Minibinder variants against a gastropod lipocalin/cytosolic fatty-acid binding domain-containing protein

The target is a lipocalin/cytosolic fatty-acid binding domain-containing protein from Gastropoda.

Target sequence: MAQFCGKWELVSCDENFDKYMEAVGVSPEMRKLAQTALTAGSKLVLNISVDGNKWSIGLLTKEGEKTDVFIEGEPVEVTTLDGRKVKTTYTLEGDSLVELQQGDGFESRNVRTVNGDTMTMVLTTKSVTCTRIYKKIS

Starting binder sequence: MSKEKVAELIMIMLRQSLKIVAERDRGTLKEFMKRVENGASNDELLYILRELLRILVRQDPGEKYFKFLFFKSLADVLIDEIEKAAQ

Predicted structure:
């Protein structure tokens, strides 16, 4: 799935991000920090690569990169940016990369779809949907 | 960003950092929290942020490494905000 590979900069996040975070159990304090650190003004960059059936999704910061590794269909335990431990499974559904996150009392479906140099990430939990837009930078 | 909002975010960072720092550093973080609560100046806030980063760099990196990178990014944003307000 070469269309997902590359470095992607966050350029847009809709107004539902706070409601989404609340619905998945992010604490009020961490939501305040996330609104500073994880919005379009933060220049957040994702680095996606694939080697065979092994996918790597990295979050780039000024001080380095934190990378999560997964194999399609295999559940893995990961720690979210706000410190929640979740079980996540990535699958390809058509041209979309679907991430299912399962935590304590919540489930989130995070769908990444690429069209040209634009990657749209739709985060859905319960009745709350948040859309984040990334642009390819390399 | 207002000085009140910056101070609020710094206080949250200090509280969260208490959960991950070694015992020898907890007193320093609590002292910083007291200074922020008592109305730290912009110069004191810059000092606190830079010292917090120095403290976080020396923590055990294991699972805490990811939290360090997140807090470092946030601290850099707040330092920039404080310095812009001083111009």

All structures and changes in binding described here are computed predictions, unconfirmed by measurement.

The first candidate carries V77L, in the binder's fourth helix. Swapping it in is predicted to leave an about equally good binder. Val77 rests against target Thr36, whereas the longer leucine reaches target Ser42, and binder Leu9 picks up Thr36. Trading one small polar neighbour for another seems to gain little, and the starting design remains the running best.

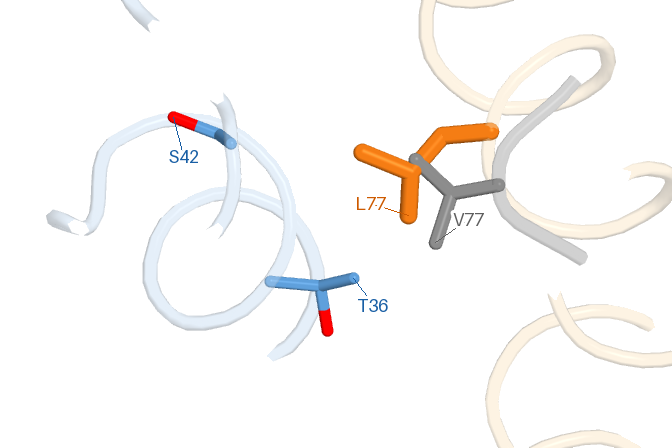
V77L beside target Thr36 and Ser42, with the old side chain in gray, the new one in orange and target residues in blue. The close-ups each come from a single predicted structure, whose polar contacts are dashed; the text counts only contacts that most of the models share.

The binder bearing F66I, also in the fourth helix, is predicted to perform like the running best. Binder Phe66 lies against target Lys66 and Leu81. Isoleucine keeps both and adds target Thr79, while binder Glu63 forms a salt bridge with target Lys85. The aromatic ring appears dispensable, but the substitution is not kept.

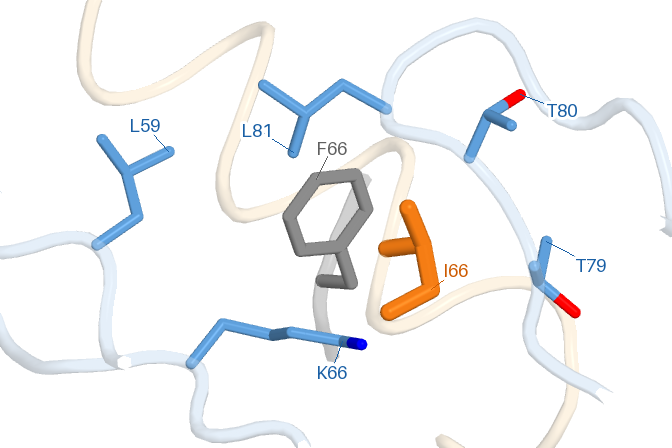
F66I with target Lys66, Thr79 and Leu81.

When I12N is modeled in the first helix, the complex is strongly destabilized. Binder Ile12 sits against Glu29, Lys32 and Leu33 on a target helix. Asparagine cannot be placed reliably, so its contacts are unknown. A polar amide is probably a poor cover for the leucine and the hydrocarbon stems of its charged neighbours. Ile12 stays.

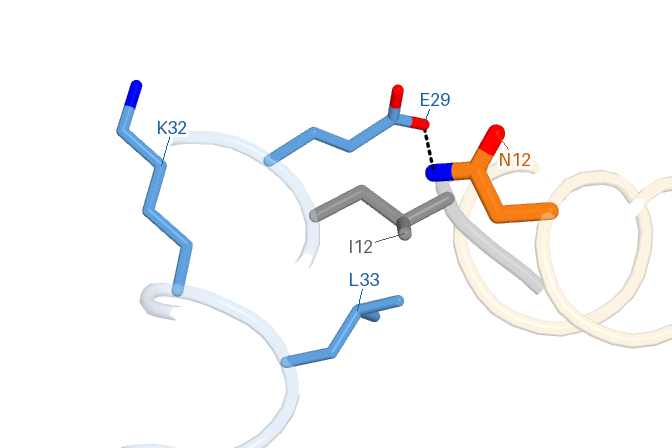
I12N with target Glu29, Lys32 and Leu33.

Swapping in L69Y and L74Y together, both in the fourth helix, is expected to leave binding about the same. Binder Leu69 only grazes the target, while Tyr69 leans on target Lys66. Binder Leu74 touches target Leu33 and Thr36, while Tyr74 meets Leu33, Ala34 and Ala37 and hydrogen bonds to the backbone of Leu33 and Ala34. Binder Phe70 loses target Leu33 and Ala37, which may offset the gains. Neither substitution is carried forward.

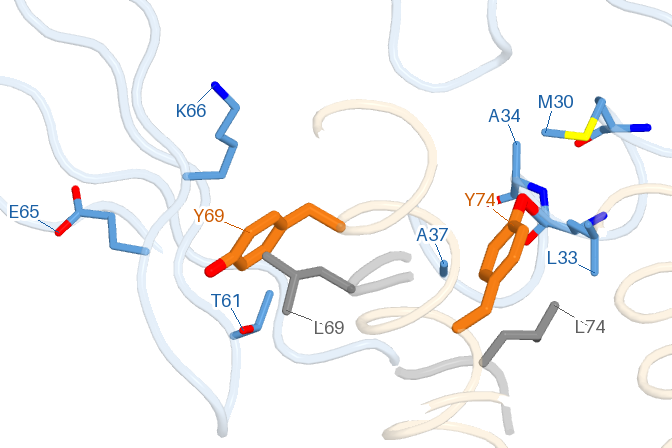
L69Y and L74Y with target Leu33, Ala34, Ala37 and Lys66.

The binder bearing I12K is predicted to underperform the running best. Isoleucine's fit against target Glu29, Lys32 and Leu33 gives way to an uncertain placement. Lysine could in principle pair with Glu29, but it also brings positive charge near Lys32 and nonpolar Leu33. As with asparagine, the likely problem is the loss of a hydrophobic side chain, and the candidate is dropped.

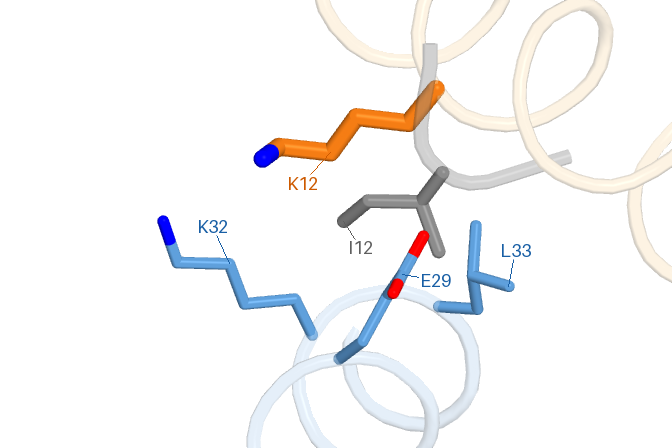
I12K beside target Glu29, Lys32 and Leu33.

When L9D and I12M are modeled together in the first helix, the complex is destabilized. Binder Leu9 and Ile12 jointly cover target Lys32 and Leu33, and neither replacement has a dependable position in the model. Aspartate puts charge on a nonpolar patch, and methionine replaces a branched side chain with a flexible one. Either could be responsible, and both are discarded.

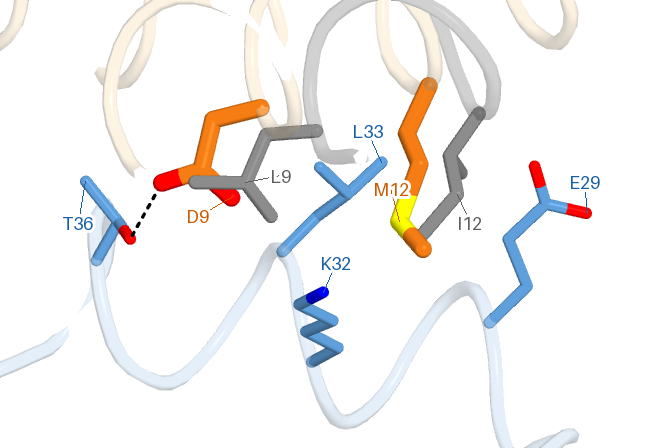
L9D and I12M with target Glu29, Lys32, Leu33 and Thr36.

Swapping in M13L, in the first helix, is predicted to give a much stronger binder. Both methionine and leucine touch target Leu33, but their surroundings shift. Binder Phe71 gains target Met30, binder Ser73 hydrogen bonds to target Thr61, binder Leu9 exchanges target Leu33 for Thr36, and binder Phe70 loses target Leu38. The less flexible leucine may seat the helices better, although its own contact does not explain so large an effect. This candidate becomes the running best.

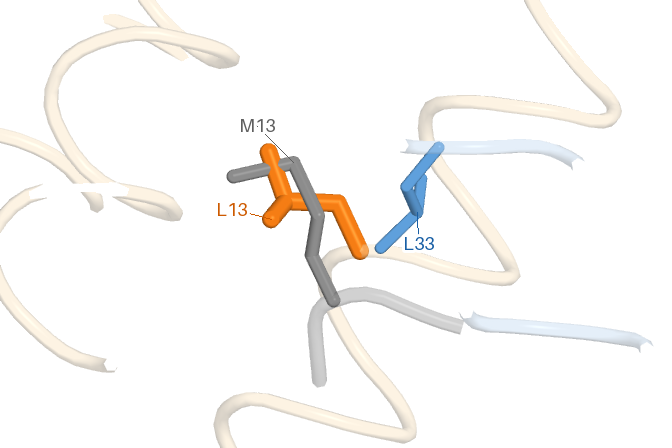
M13L next to target Leu33.

The binder bearing K67L and L74V, both in the fourth helix, is predicted to outperform the running best by a wide margin. Binder Lys67 hardly reaches the target, whereas Leu67 lies against target Asp82. Binder Val74 keeps leucine's contacts with target Leu33 and Thr36 but gives up Ala37. Binder Phe71 now reaches target Leu33 and binder Leu78 reaches target Thr36, suggesting a closer approach of the helix. This candidate alone cannot apportion the credit, and both substitutions are carried forward.

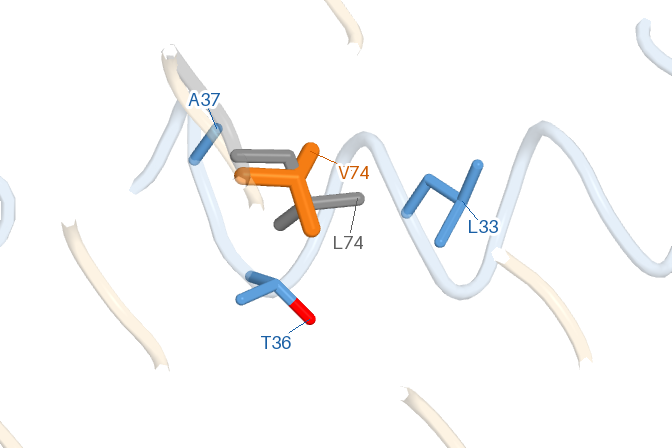
L74V with target Leu33, Thr36 and Ala37.

When S73V is modeled in the fourth helix, the complex is essentially unaffected. Serine's hydrogen bond to target Thr61 is replaced by valine packing against target Thr61 and Glu63, and binder Val74 loses target Thr36. The new packing may roughly repay what is lost. Ser73 is retained.

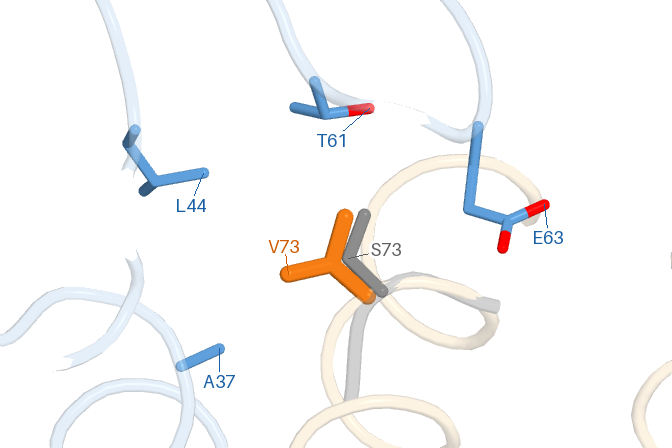
S73V near target Thr61 and Glu63.

Swapping in V77K should, by prediction, leave an equally good binder. Lysine touches target Thr36 just as valine does, and no other contacts change. Since leucine is also tolerated, binder position 77 probably lies at the rim, where a charged tip can stay in water. Val77 remains.

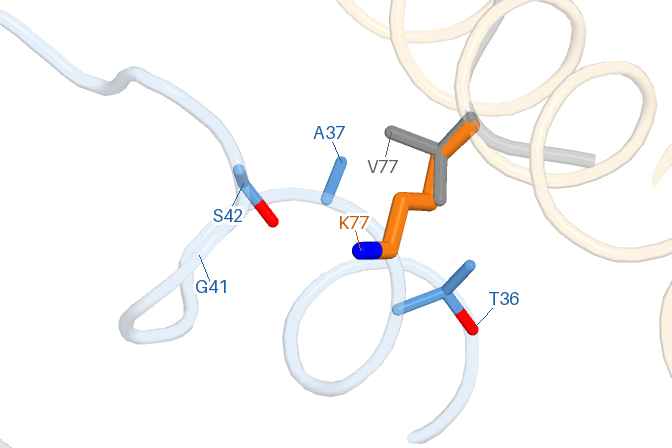
V77K with target Thr36, Ala37 and Ser42.

The binder bearing L67K, which restores the original lysine, is predicted to perform like the running best. Either side chain lies against target Asp82, and lysine forms no salt bridge with it. Because this candidate keeps Val74 without Leu67, it points to L74V as the main source of the earlier paired gain. The running best keeps Leu67.

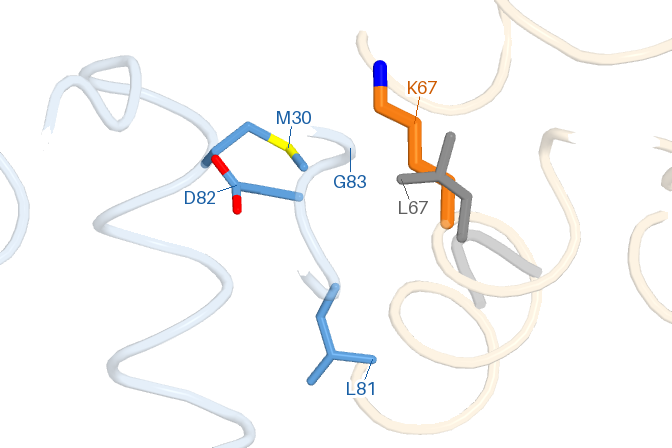
L67K beside target Leu81, Asp82 and Gly83.

When E8Q is modeled in the first helix, the stability of the complex is about unchanged. Binder Glu8 forms a salt bridge with target Lys32, while neutral glutamine finds no lasting partner. The bridge seems to contribute little, as is common for ion pairs exposed to water. Glu8 stays.

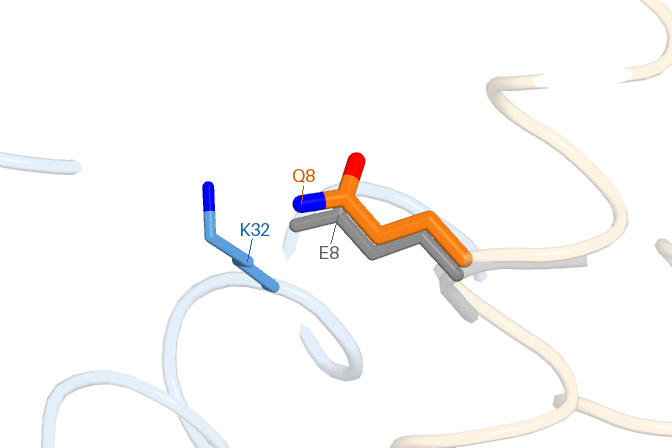
E8Q and target Lys32.

Swapping in K72Y, in the fourth helix, is predicted to weaken binding. Both side chains lie against Glu63 in a target loop, but with tyrosine, binder Asp76 no longer packs against that glutamate. Lysine's positive charge plausibly suits the acidic residue and eases its repulsion from Asp76, which a neutral ring cannot do. Lys72 is kept.

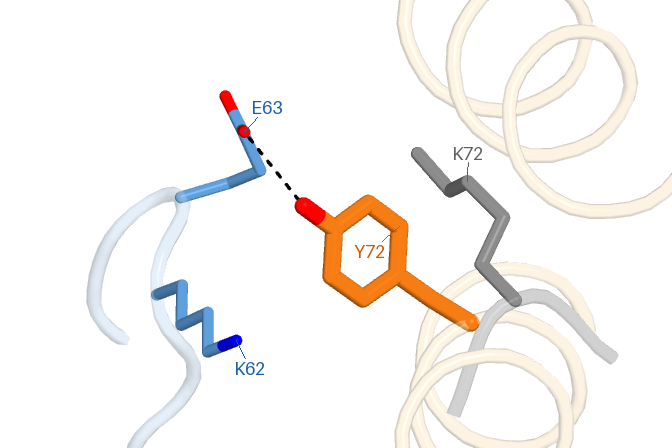
K72Y with target Lys62 and Glu63.

The binder bearing I12N and D76Q is predicted to underperform the running best. Here binder Asn12 hydrogen bonds to the backbone of target Glu29 and touches Leu33, but it lacks isoleucine's contact with target Lys32, and the salt bridge from binder Glu8 disappears. Binder Gln76 keeps target Lys62 while shedding both the contact and the like-charge pairing with target Glu63. The earlier result for I12N makes it the likelier cause, though this pair does not separate the effects. Neither is adopted.

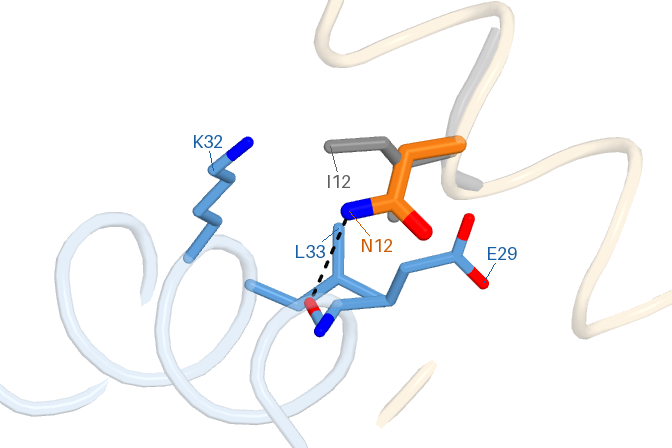
I12N among target Glu29, Lys32 and Leu33.

When F66A is modeled, the complex is stabilized. In the running best, binder Phe66 spans target Lys66, Thr79, Leu81 and Gly83, and alanine keeps only Lys66 and Leu81. However, binder Tyr65 trades its contact with target Lys66 for a hydrogen bond to the backbone of target Glu65, and binder Leu67 gains target Gly83. Removing bulk may let these neighbours settle against the target's strands. This candidate becomes the running best.

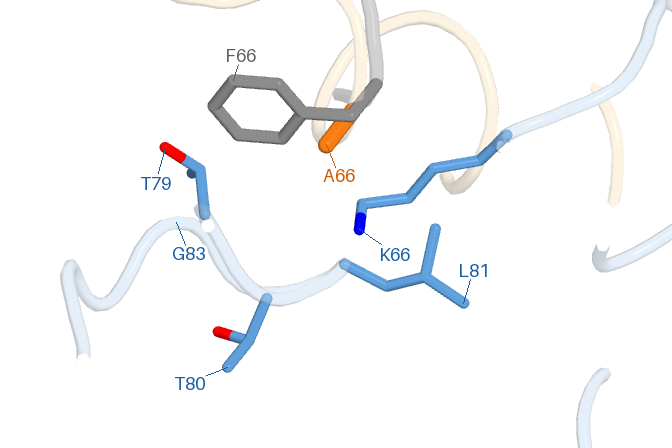
F66A with target Lys66, Thr79, Leu81 and Gly83.

Swapping in L9M is expected to leave binding much as it is. Leucine and methionine both rest on target Lys32, with no change elsewhere. Either nonpolar side chain seems adequate to cover the lysine's stem, and binder Leu9 is retained.

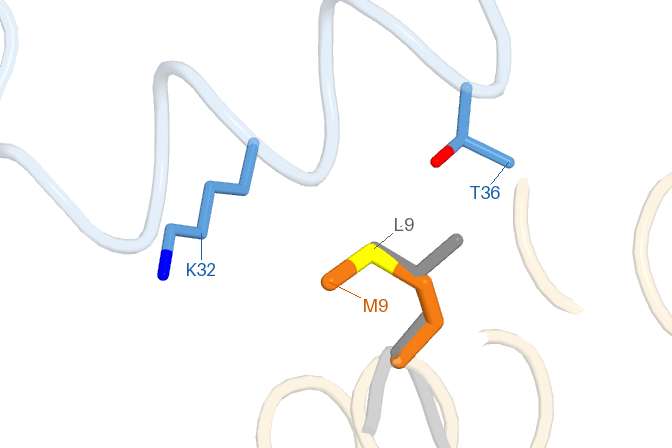
L9M near target Lys32 and Thr36.

The binder bearing A66G is predicted to match the running best. Alanine's contacts with target Lys66 and Leu81 become marginal with glycine, while binder Tyr65 regains target Lys66. This suggests that direct packing from binder position 66 matters little once the side chain is small. Ala66 stays.

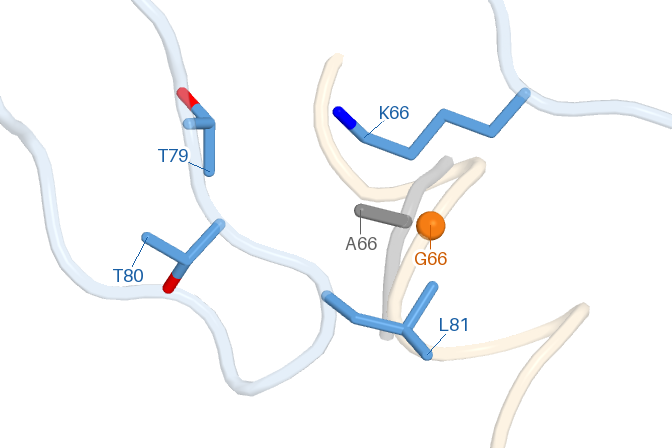
A66G beside target Lys66 and Leu81.

When F70Y is modeled in the fourth helix, the complex is destabilized. Binder Phe70 sits among target Met30, Leu33, Ala34, Leu38 and Leu81. Tyrosine keeps these, adds Asp82 and hydrogen bonds to the backbone of Met30 and Ala34. Meanwhile binder Gln16 loses target Leu33, and binder Asp76 loses target Lys62. Burying a hydroxyl in this nonpolar pocket probably costs more than its hydrogen bonds return, and Phe70 is kept.

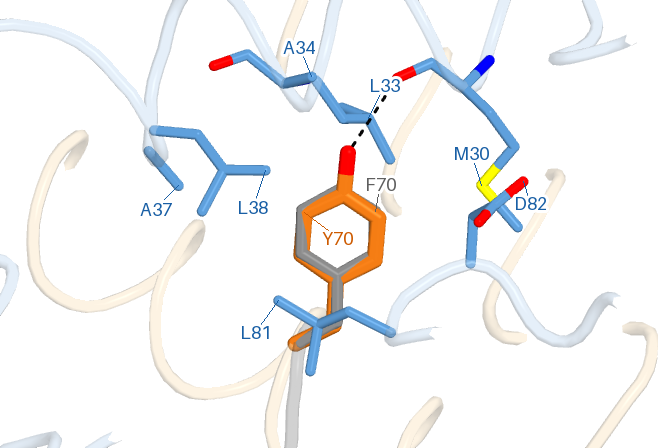
F70Y with target Met30, Leu33, Ala34, Leu38, Leu81 and Asp82.

The best design overall carries M13L, F66A, K67L and L74V. It is predicted to bind far better than the starting design, and its interface is modeled with confidence.

Final binder sequence: MSKEKVAELIMILLRQSLKIVAERDRGTLKEFMKRVENGASNDELLYILRELLRILVRQDPGEKYALFLFFKSVADVLIDEIEKAAQ

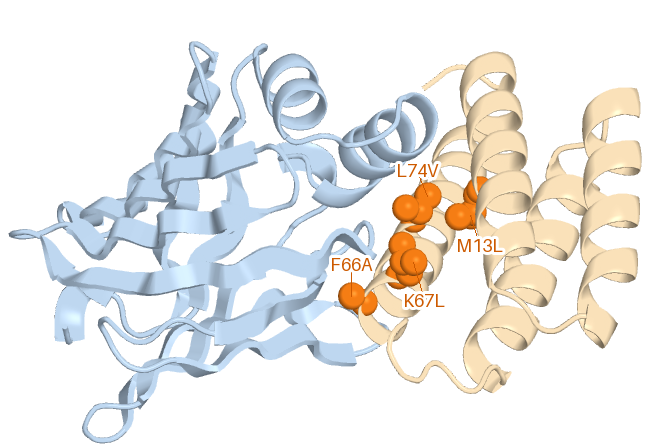
The whole final complex, with the target in pale blue, the binder in pale orange and side chains that differ from the start as orange spheres.

The predictions favor a binder that covers the target's helical patch around Met30, Leu33 and Thr36 with closely fitting nonpolar side chains. On the binder, that means Ile12 and Leu13 in the first helix, and Phe70, Phe71 and a compact Val74 in the fourth. They also favor a small residue at binder position 66, facing target Lys66 and Leu81, and lysine at binder position 72, beside target Glu63. Binder Arg15 and Gln16 make polar contacts with target Glu29, though their worth is untested. Binder positions 8, 67, 73 and 77 tolerate the alternatives tried, and position 9 accepts methionine.

The predictions argue against polar or charged residues at binder position 12, a hydroxyl on the ring at 70 and tyrosine in place of lysine at 72. Added contacts or hydrogen bonds alone are a poor guide to predicted binding here, and a smaller side chain that appears to let its neighbours reach the target can do more.